Substitutions in a nanobody against Rhodobacterales MutT

The nanobody covers a patch of helices and loops on its target, the DNA mismatch repair protein MutT from Rhodobacterales. The helices mix charged and nonpolar side chains, the loop between them presents a proline and a methionine, and a separate loop adds a tyrosine flanked by prolines.

Target sequence: MTTAGEDFAGAKLAVFLGQDLLVIQRDDKPDIPYPGHWDLPGGGRESGESPAACALRETYEEVGLVLKPDLLIWSRAYQRPHGRVWFFAAHLPAETVSAVRFGDEGQGWALMAPETYCAHPMAVPHFADRLREYLAVRPV

Starting nanobody: QLQLVESGGGLVQAGGSMRLSCAASGSISGYATGWHRQAPGKQRELVAAIKGGFSYYDDSVKGRFTISRDNTKNTVYLQMNSLKVEDTAVYYCARRGDYDSGLFYWGQGTQVTVSS

The two are predicted to dock like this:
Amino acid sequence: MTTAGEDFAGAKLAVFLGQDLLVIQRDDKPDIPYPGHWDLPGGGRESGESPAACALRETYEEVGLVLKPDLLIWSRAYQRPHGRVWFFAAHLPAETVSAVRFGDEGQGWALMAPETYCAHPMAVPHFADRLREYLAVRPV
Amino acid sequence: QLQLVESGGGLVQAGGSMRLSCAASGSISGYATGWHRQAPGKQRELVAAIKGGFSYYDDSVKGRFTISRDNTKNTVYLQMNSLKVEDTAVYYCARRGDYDSGLFYWGQGTQVTVSS
């Protein structure tokens, strides 16, 4: 059964290019959450889309990667004050880095070892925690 | 208000070792906690951090520095080996602030001076 019509607020995608995590640095503005922090592709729900469709759309918009839904090999939902949010993981070959096309949202992008992200003081704290959950169970 | 107190700094010859300690007045479990340093005339830079069994190291210190934590004592340690003159700086302990905060709790700093 599809997740179409499910009530949720947004979705994030941990995109691995080879062994490294694709991360985006948030704008350093005083009036946004987590200014200057390292973030993951993702954002708010639009147009009645499923959580997976949201994550894939945001990934394309922010870093130019077109991903098929079957690449989403892990998912978890979390409850926030303003609605349910989803966290996904996908793995791609390291050479996919040449296909990254950064949009103009945020300060830029980088590749970061996932273990580094989990400990980084400027990683968005709850995404670092959710990544740690995935790393504990990720298939080889 | 969380307080962080650094200790263990001082003067050491190049190639030597030193261990810094950071005692927190409250819990550090679940928060990225670590060390920043500021050399004269330079901006403060992240050196190492620890959270949830994972560690971060700046490339300039990898293989020479080791961060560790004792949650029962709310204390974070930085073991510094093979010290170089360029490691000379004031070292600050910092803990990430609560969940929705962009802020950090900072210690007063401890001087590390590496002489040739």

Numbering is sequential along each chain and follows no antibody scheme. All structures and outcomes here are computational predictions, and none comes from an assay.

At the start, all three of the binder's variable loops reach the target. Ala32 of CDR1, Ala49 of CDR2, Phe104 of CDR3 and framework Leu46 gather around target Pro121. In CDR2, Lys51, Phe54 and Tyr56 lie against the helices, while in CDR3, Arg96 hydrogen-bonds to target His37, and Tyr99 and Asp100 to target Tyr34.

Trial 1. What happens when Gly102Tyr puts an aromatic ring into CDR3? Prediction: the substitution is expected to improve binding. Glycine only grazes target His37, whereas tyrosine rests against target Pro33, Tyr34 and Pro35. Aromatic rings pair well with prolines, so this packing may help, although replacing a flexible glycine could also steady the loop. The variant becomes the best design so far.

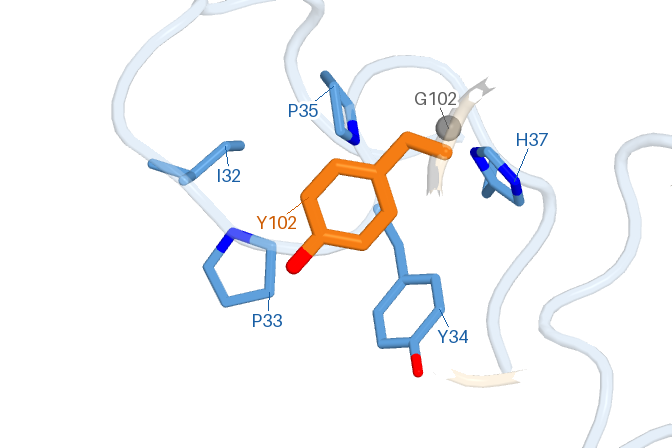
Gly102Tyr beside target Pro33, Tyr34, Pro35 and His37, with the old residue in gray, the new in orange and the target's residues in blue. Throughout, dashed lines are the polar contacts of just the one model drawn; the text goes by what most predictions agree on, which may be fewer bonds.

Trial 2. How does Ala49Gly + Asp100Lys fare, removing a methyl group in CDR2 and reversing a charge in CDR3? Prediction: the pair is strongly disfavored by the calculation. Ala49 sits against target Pro121, and Asp100 now just brushes target Tyr34 and Arg80. The variant cannot be placed reliably on the target, so its contacts are unknown. A gap beside the proline or repulsion between lysine and arginine could be responsible, and neither substitution is kept.

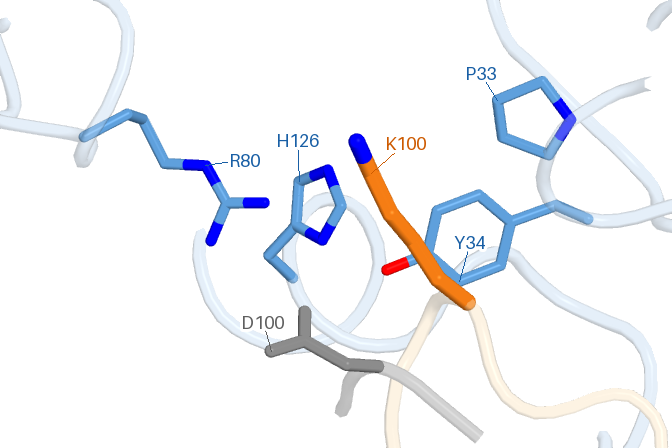
Asp100Lys, overlaid on the earlier pose, near target Tyr34 and Arg80.

Trial 3. What if Asp100Glu keeps that CDR3 charge and lengthens the side chain? Prediction: it is tolerated, with computed binding about the same. Glutamate reaches far enough for a salt bridge with target Arg80, which aspartate hardly meets. The bridge brings no evident benefit, perhaps because ordering a flexible side chain and displacing water cancel the attraction. The best design so far retains Asp100.

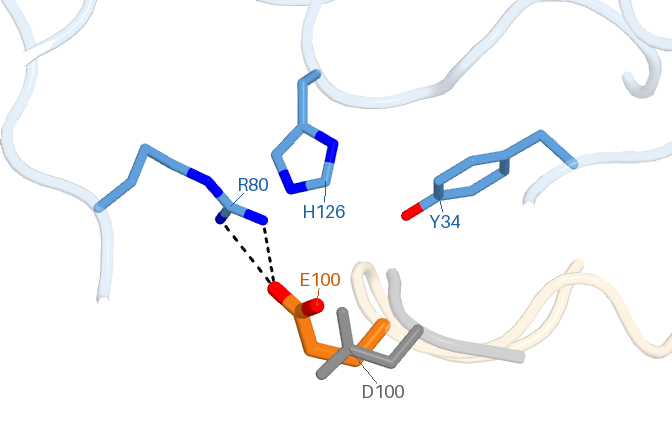
Asp100Glu with target Tyr34, Arg80 and His126.

Trial 4. What follows from Ile50Trp + Tyr99Val, which adds bulk in CDR2 and takes it from CDR3? Prediction: a large loss in computed binding. Ile50 has only glancing contact with target Ala119. Tyr99 does more, lying against target Pro125 and His126 and hydrogen-bonding to target Asp129 and, through its backbone, to target Tyr34. No dependable complex emerges for the variant, which is set aside. Tryptophan may crowd CDR2, or branched valine may reshape CDR3.

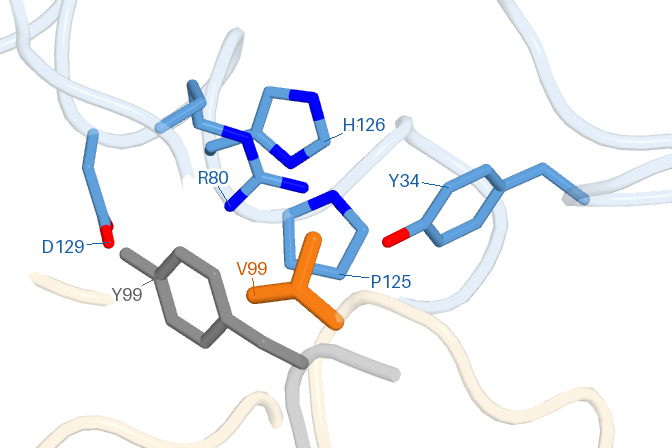
Tyr99Val, overlaid on the earlier pose, with target Tyr34, Pro125, His126 and Asp129.

Trial 5. Where does Gly52Asp + Tyr99Phe + Asp100Glu lead, with a new acid in CDR2 and conservative changes in CDR3? Prediction: the combination is computed to be advantageous. Gly52 scarcely reaches target Arg132, but Asp52 leans on it and forms a salt bridge, despite the like charge of target Asp129 nearby. Phe99 keeps the backbone hydrogen bond to target Tyr34 and gives up the tyrosine's other contacts, while Glu100 only skims target Pro33 and Tyr34. The bridge is a plausible contributor, but its effect is not isolated. All three substitutions carry forward.

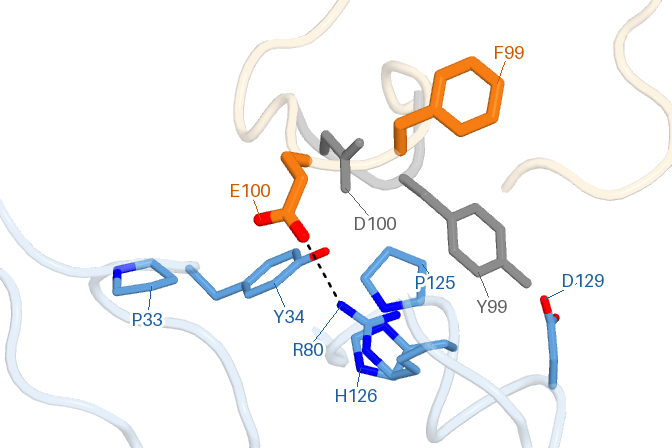
Tyr99Phe + Asp100Glu among target Pro33, Tyr34, Arg80, His126 and Asp129.

Trial 6. What comes of shrinking side chains in CDR2 and CDR3 with Lys51Gly + Tyr102Val? Prediction: the pair is expected to impair binding severely. Lys51 lies along target Ala119 and forms a salt bridge with target Asp129, and Tyr102 covers the target loop from Pro33 to Pro35. The variant's position is uncertain, but glycine cannot supply the charge, nor valine the broad ring. Either loss may matter, and the best design so far stands.

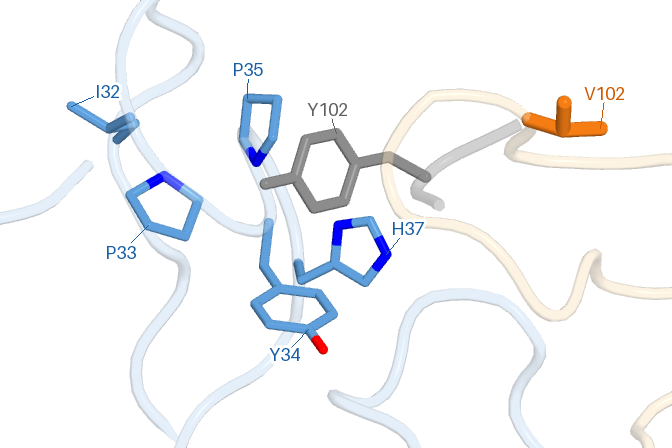
Tyr102Val, overlaid on the earlier pose, beside target Pro33, Tyr34 and Pro35.

Trial 7. How does the design respond to Phe54Ile + Ser55Arg + Glu100Asp, which alters adjacent CDR2 residues and shortens the CDR3 acid? Prediction: the set is computed to be highly damaging. Phe54 nestles among target Glu115, Cys118, Ala119 and Arg132, while Ser55 and Glu100 touch the target only lightly. With no trustworthy model of the new complex, we can only infer that isoleucine may fill the ring's space poorly or that arginine may be too bulky. None of these is retained.

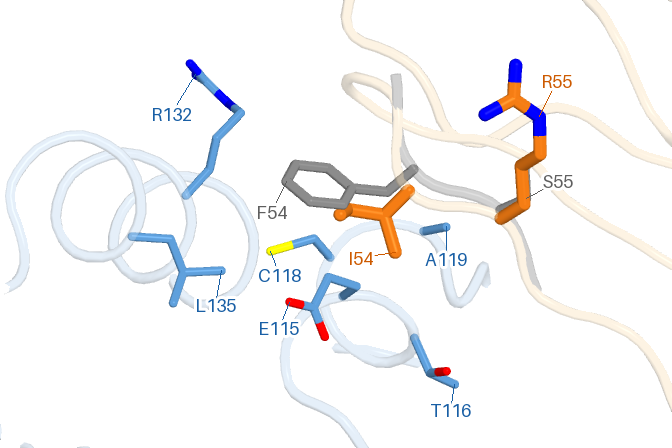
Phe54Ile + Ser55Arg, overlaid on the earlier pose, with target Glu115, Cys118, Ala119 and Arg132.

Trial 8. What about Phe54Val + Arg96Glu + Glu100Ile, a smaller residue in CDR2 with altered charges in CDR3? Prediction: the calculation strongly disfavors it. Arg96 lies against target His37 and Pro125 and hydrogen-bonds to that histidine and to the backbone of target Pro121. Glutamate is shorter and cannot donate hydrogen bonds as arginine does, and valine offers the helices less surface than Phe54. The variant has no reliable placement, and these possible costs cannot be separated from that of replacing the peripheral Glu100. The set is dropped.

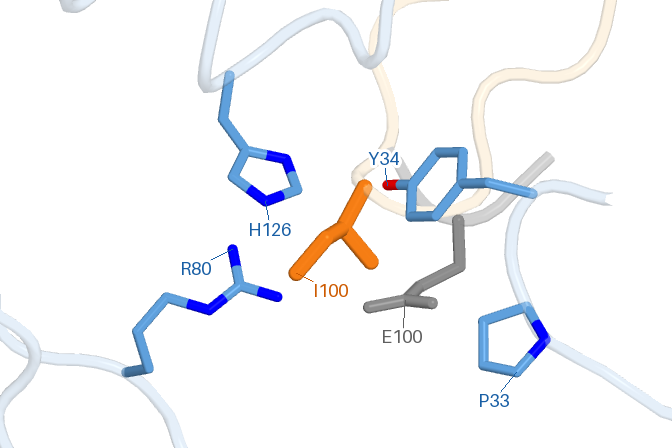
Glu100Ile near target Pro33, Tyr34, Arg80 and His126.

Trial 9. What does Lys51Tyr do on its own, trading a CDR2 charge for a ring? Prediction: it is expected to diminish binding sharply. Lysine's slender chain passes over target Ala119 and brings a positive charge to target Asp129. Tyrosine is neutral and wider, and the calculation finds no convincing fit for the variant. The lost salt bridge, the added bulk or both are likely causes, and Lys51 stays.

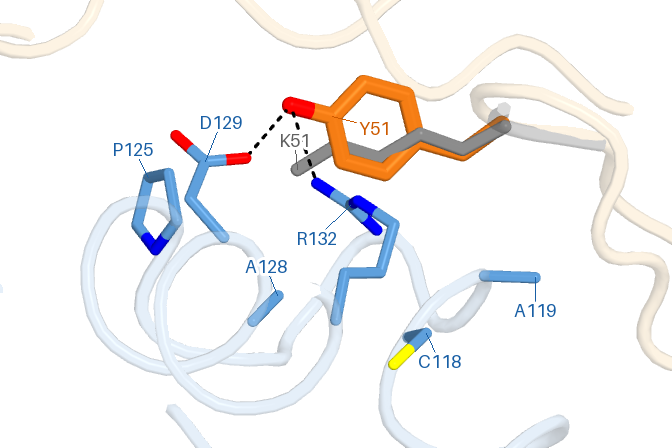
Lys51Tyr with target Cys118, Ala119, Ala128 and Asp129.

Trial 10. How do the polar replacements Phe54Asn + Ser55Lys + Glu100Asn fare in CDR2 and CDR3? Prediction: a large computed loss. Asparagine lacks the broad nonpolar face that Phe54 presents to target Cys118 and its neighbors. Lysine needs more room than Ser55, which just skirts target Glu115, Thr116 and Ala119, and Glu100 has little contact to lose. The CDR2 changes are therefore reasonable suspects, though the new interface is too uncertain to tell. The best design so far is unchanged.

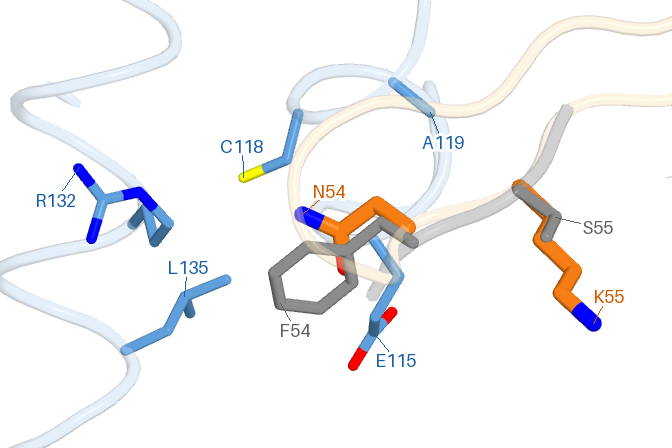
Phe54Asn + Ser55Lys, overlaid on the earlier pose, against target Glu115, Cys118, Arg132 and Leu135.

Trial 11. What happens when Asp52Trp + Tyr102Gly adds an aromatic side chain to CDR2 and removes one from CDR3? Prediction: the pair is expected to boost binding. Position 52 gives up its salt bridge with target Arg132, but it no longer holds a negative charge near target Asp129, and tryptophan spreads across both residues and target Ala128. Gly102 loses the tyrosine's packing and merely grazes target His37, while binder Glu100 gains a backbone-to-backbone hydrogen bond with target Tyr34. Since glycine was the poorer choice in trial 1, tryptophan probably contributes, though it is not tested alone. Both substitutions carry forward.

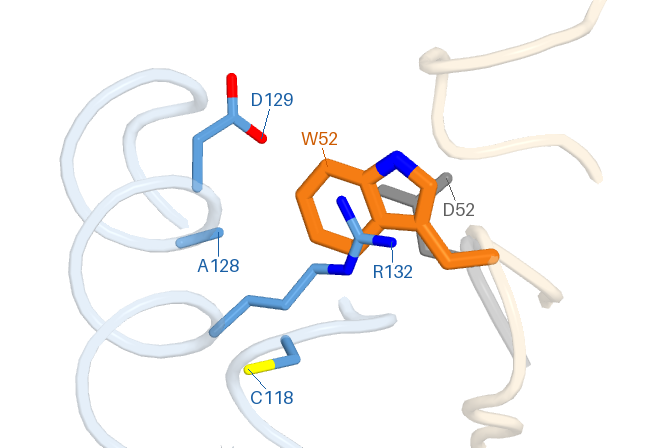
Asp52Trp beside target Cys118, Ala128, Asp129 and Arg132.

Trial 12. What is the effect of adding a hydroxyl in CDR3 with Phe104Tyr? Prediction: it is computed to be very damaging. Phe104 presses against target Pro121 and Met122, and with tyrosine the binder finds no well-defined position. The site may leave a hydroxyl neither room nor a hydrogen-bond partner, which would make a seemingly conservative change costly. Phe104 remains.

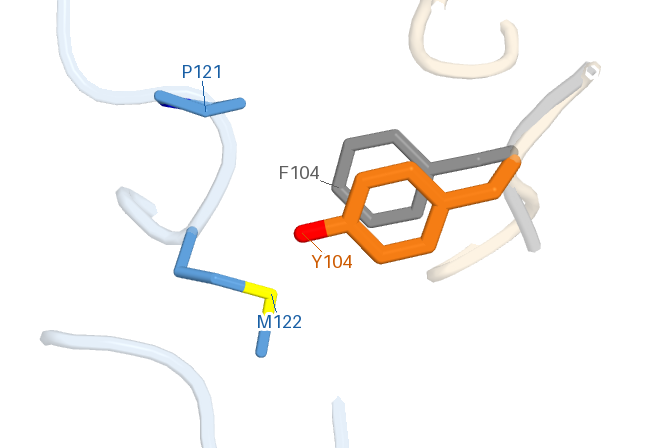
Phe104Tyr, overlaid on the earlier pose, with target Pro121 and Met122.

Trial 13. With Trp52 now next to it in CDR2, how does Lys51Trp fare? Prediction: it is expected to impair binding greatly. Lysine still contacts target Ala119 and pairs with target Asp129, and the variant yields no credible complex. Like tyrosine, tryptophan removes the charge and adds bulk, which suggests that the site suits a slim, positive side chain. Lys51 is kept.

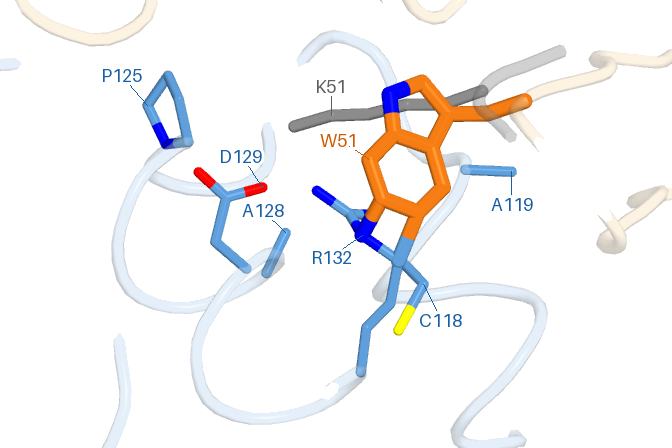
Lys51Trp among target Cys118, Ala119, Pro125 and Asp129.

Trial 14. What results when Phe99Trp + Phe104Leu enlarges one CDR3 side chain and reduces another? Prediction: a loss in computed binding. Trp99 lacks even the light touch of Phe99 on target Tyr34, and Leu104 does not maintain the packing against target Pro121 and Met122. Elsewhere, binder Lys51 gains contact with target Cys118, while binder Arg96 stops packing against target His37. Leucine may be too small to replace the ring, although tryptophan could share responsibility. Neither is adopted.

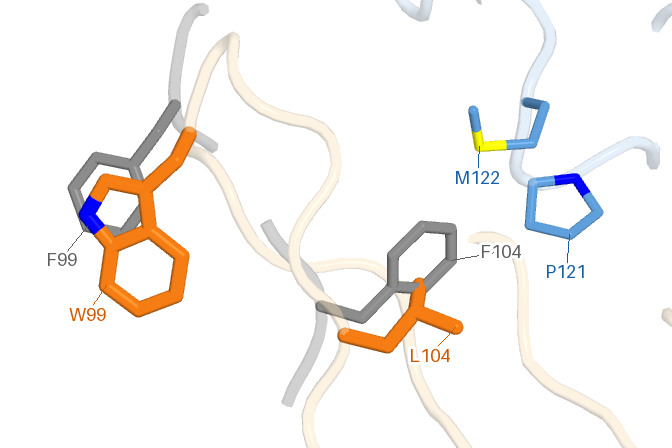
Phe99Trp + Phe104Leu, shown with target Pro121 and Met122.

Trial 15. What do the small polar residues of Ser55Asn + Gly102Ser bring to CDR2 and CDR3? Prediction: they are expected to diminish binding greatly. Ser55 only brushes target Glu115, Thr116 and Ala119, Gly102 hardly meets target His37, and the variant cannot be positioned with confidence. These faint contacts do not explain so large an effect. The pair is discarded.

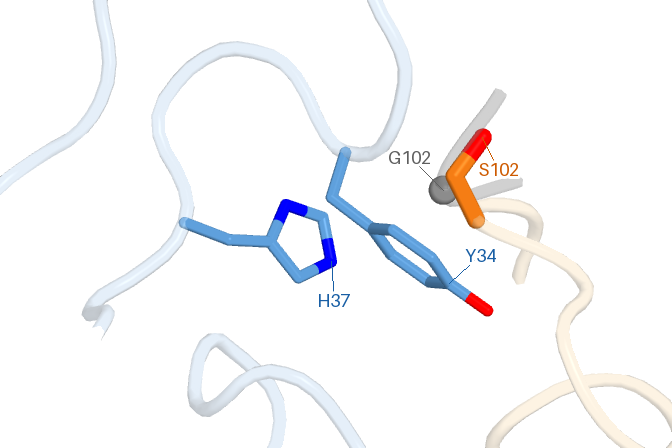
Gly102Ser near target Tyr34 and His37.

Trial 16. What does a longer polar side chain, Gly102Gln, do in CDR3? Prediction: a gain in computed binding. Glycine's slight contact with target His37 disappears, glutamine makes no lasting contact of its own, and binder Glu100 loses its backbone hydrogen bond with target Tyr34. The contacts thus leave the gain unexplained, though an effect on loop shape is possible. Gln102 joins the best design so far.

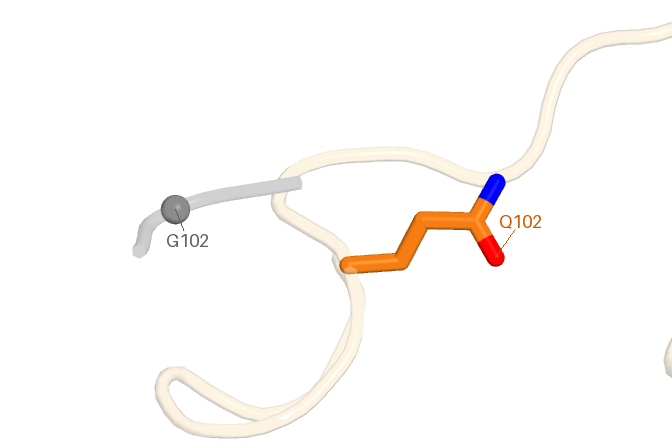
Gly102Gln, with the old binder overlaid on the new pose and no target residue close enough to draw.

Trial 17. How does Ala32Val + Ser55Gly fare, adding bulk in CDR1 and removing it in CDR2? Prediction: the pair is heavily disfavored by the calculation. Ala32 sits directly against target Pro121, while Ser55 lies at the fringe of the helix bearing target Thr116. There is no reliable structure of the new complex to inspect. Valine may crowd the proline, or glycine may loosen CDR2, and both original residues stay.

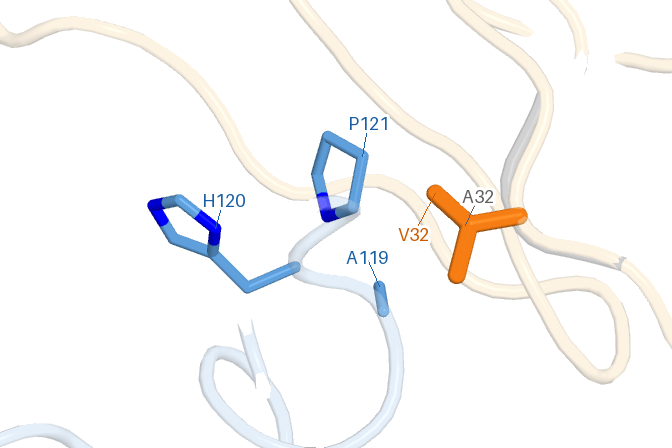
Ala32Val, overlaid on the earlier pose, beside target Ala119, His120 and Pro121.

Trial 18. What if Phe54Tyr + Ser55Ala + Phe99Tyr redistributes hydroxyl groups across CDR2 and CDR3? Prediction: the set is expected to impair binding. Tyr54 keeps the packing against target Glu115, Cys118 and Arg132, and Ala55 keeps serine's faint contacts. Tyr99 exchanges packing against target Pro33 and Tyr34 for target Pro125, His126 and Asp129, with hydrogen bonds to that aspartate and, through its backbone, to target Tyr34. Binder Gln102 gains contact with target Tyr34, while binder Trp52 loses target Ala128. The contacts give no clear cause, and added hydrogen bonds evidently do not guarantee a predicted gain. The set is not kept.

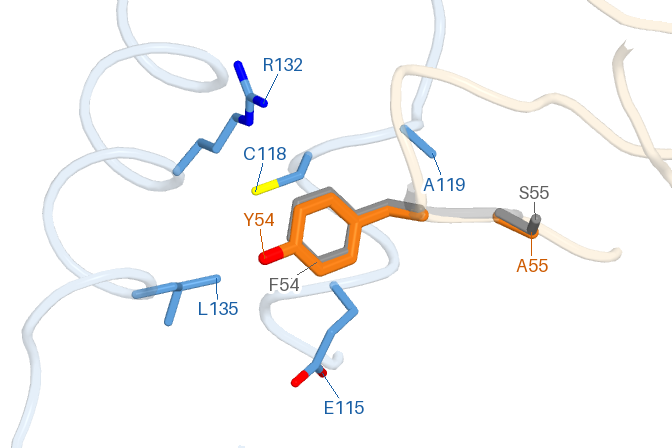
Phe54Tyr + Ser55Ala with target Glu115, Cys118, Ala119 and Arg132.

The best design overall is the variant from trial 16, which differs from the start by Gly52Trp + Tyr99Phe + Asp100Glu + Gly102Gln. It is predicted to bind far better than the start, and its interface is modelled with moderate confidence.

Final nanobody: QLQLVESGGGLVQAGGSMRLSCAASGSISGYATGWHRQAPGKQRELVAAIKWGFSYYDDSVKGRFTISRDNTKNTVYLQMNSLKVEDTAVYYCARRGDFESQLFYWGQGTQVTVSS

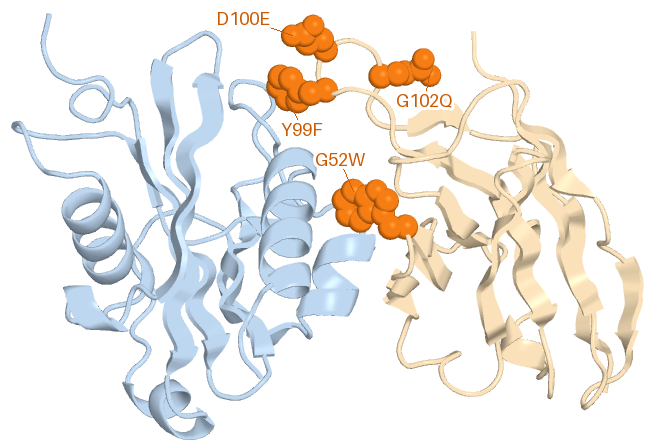
The whole final complex, with the target in pale blue, the binder in pale orange and the side chains that differ from the start as orange spheres.

What, then, does this target want from a binder? Around target Pro121, the predictions favor a close nonpolar fit from binder Ala32, Leu46, Ala49 and Phe104. Along the helices, they favor a slim, positive Lys51 paired with target Asp129, accompanied by aromatic Trp52, Phe54 and Tyr56. In CDR3, the preferred design has Arg96 hydrogen-bonding to target His37 and Phe99 resting on target Pro33 and Tyr34. Binder position 100 accepts either acid, and at 102 both tyrosine and glutamine are favored over glycine when tested alone.

The clearest things to avoid, by these predictions, are a bulky aromatic at binder position 51 and a hydroxyl on the ring at 104. Changes at binder positions 32, 49, 50, 54, 55 and 96 are disfavored too, but they appear only in combinations, so their individual costs are uncertain. Binder Leu46 and Tyr56 are never varied, and their roles rest on modelled contacts alone.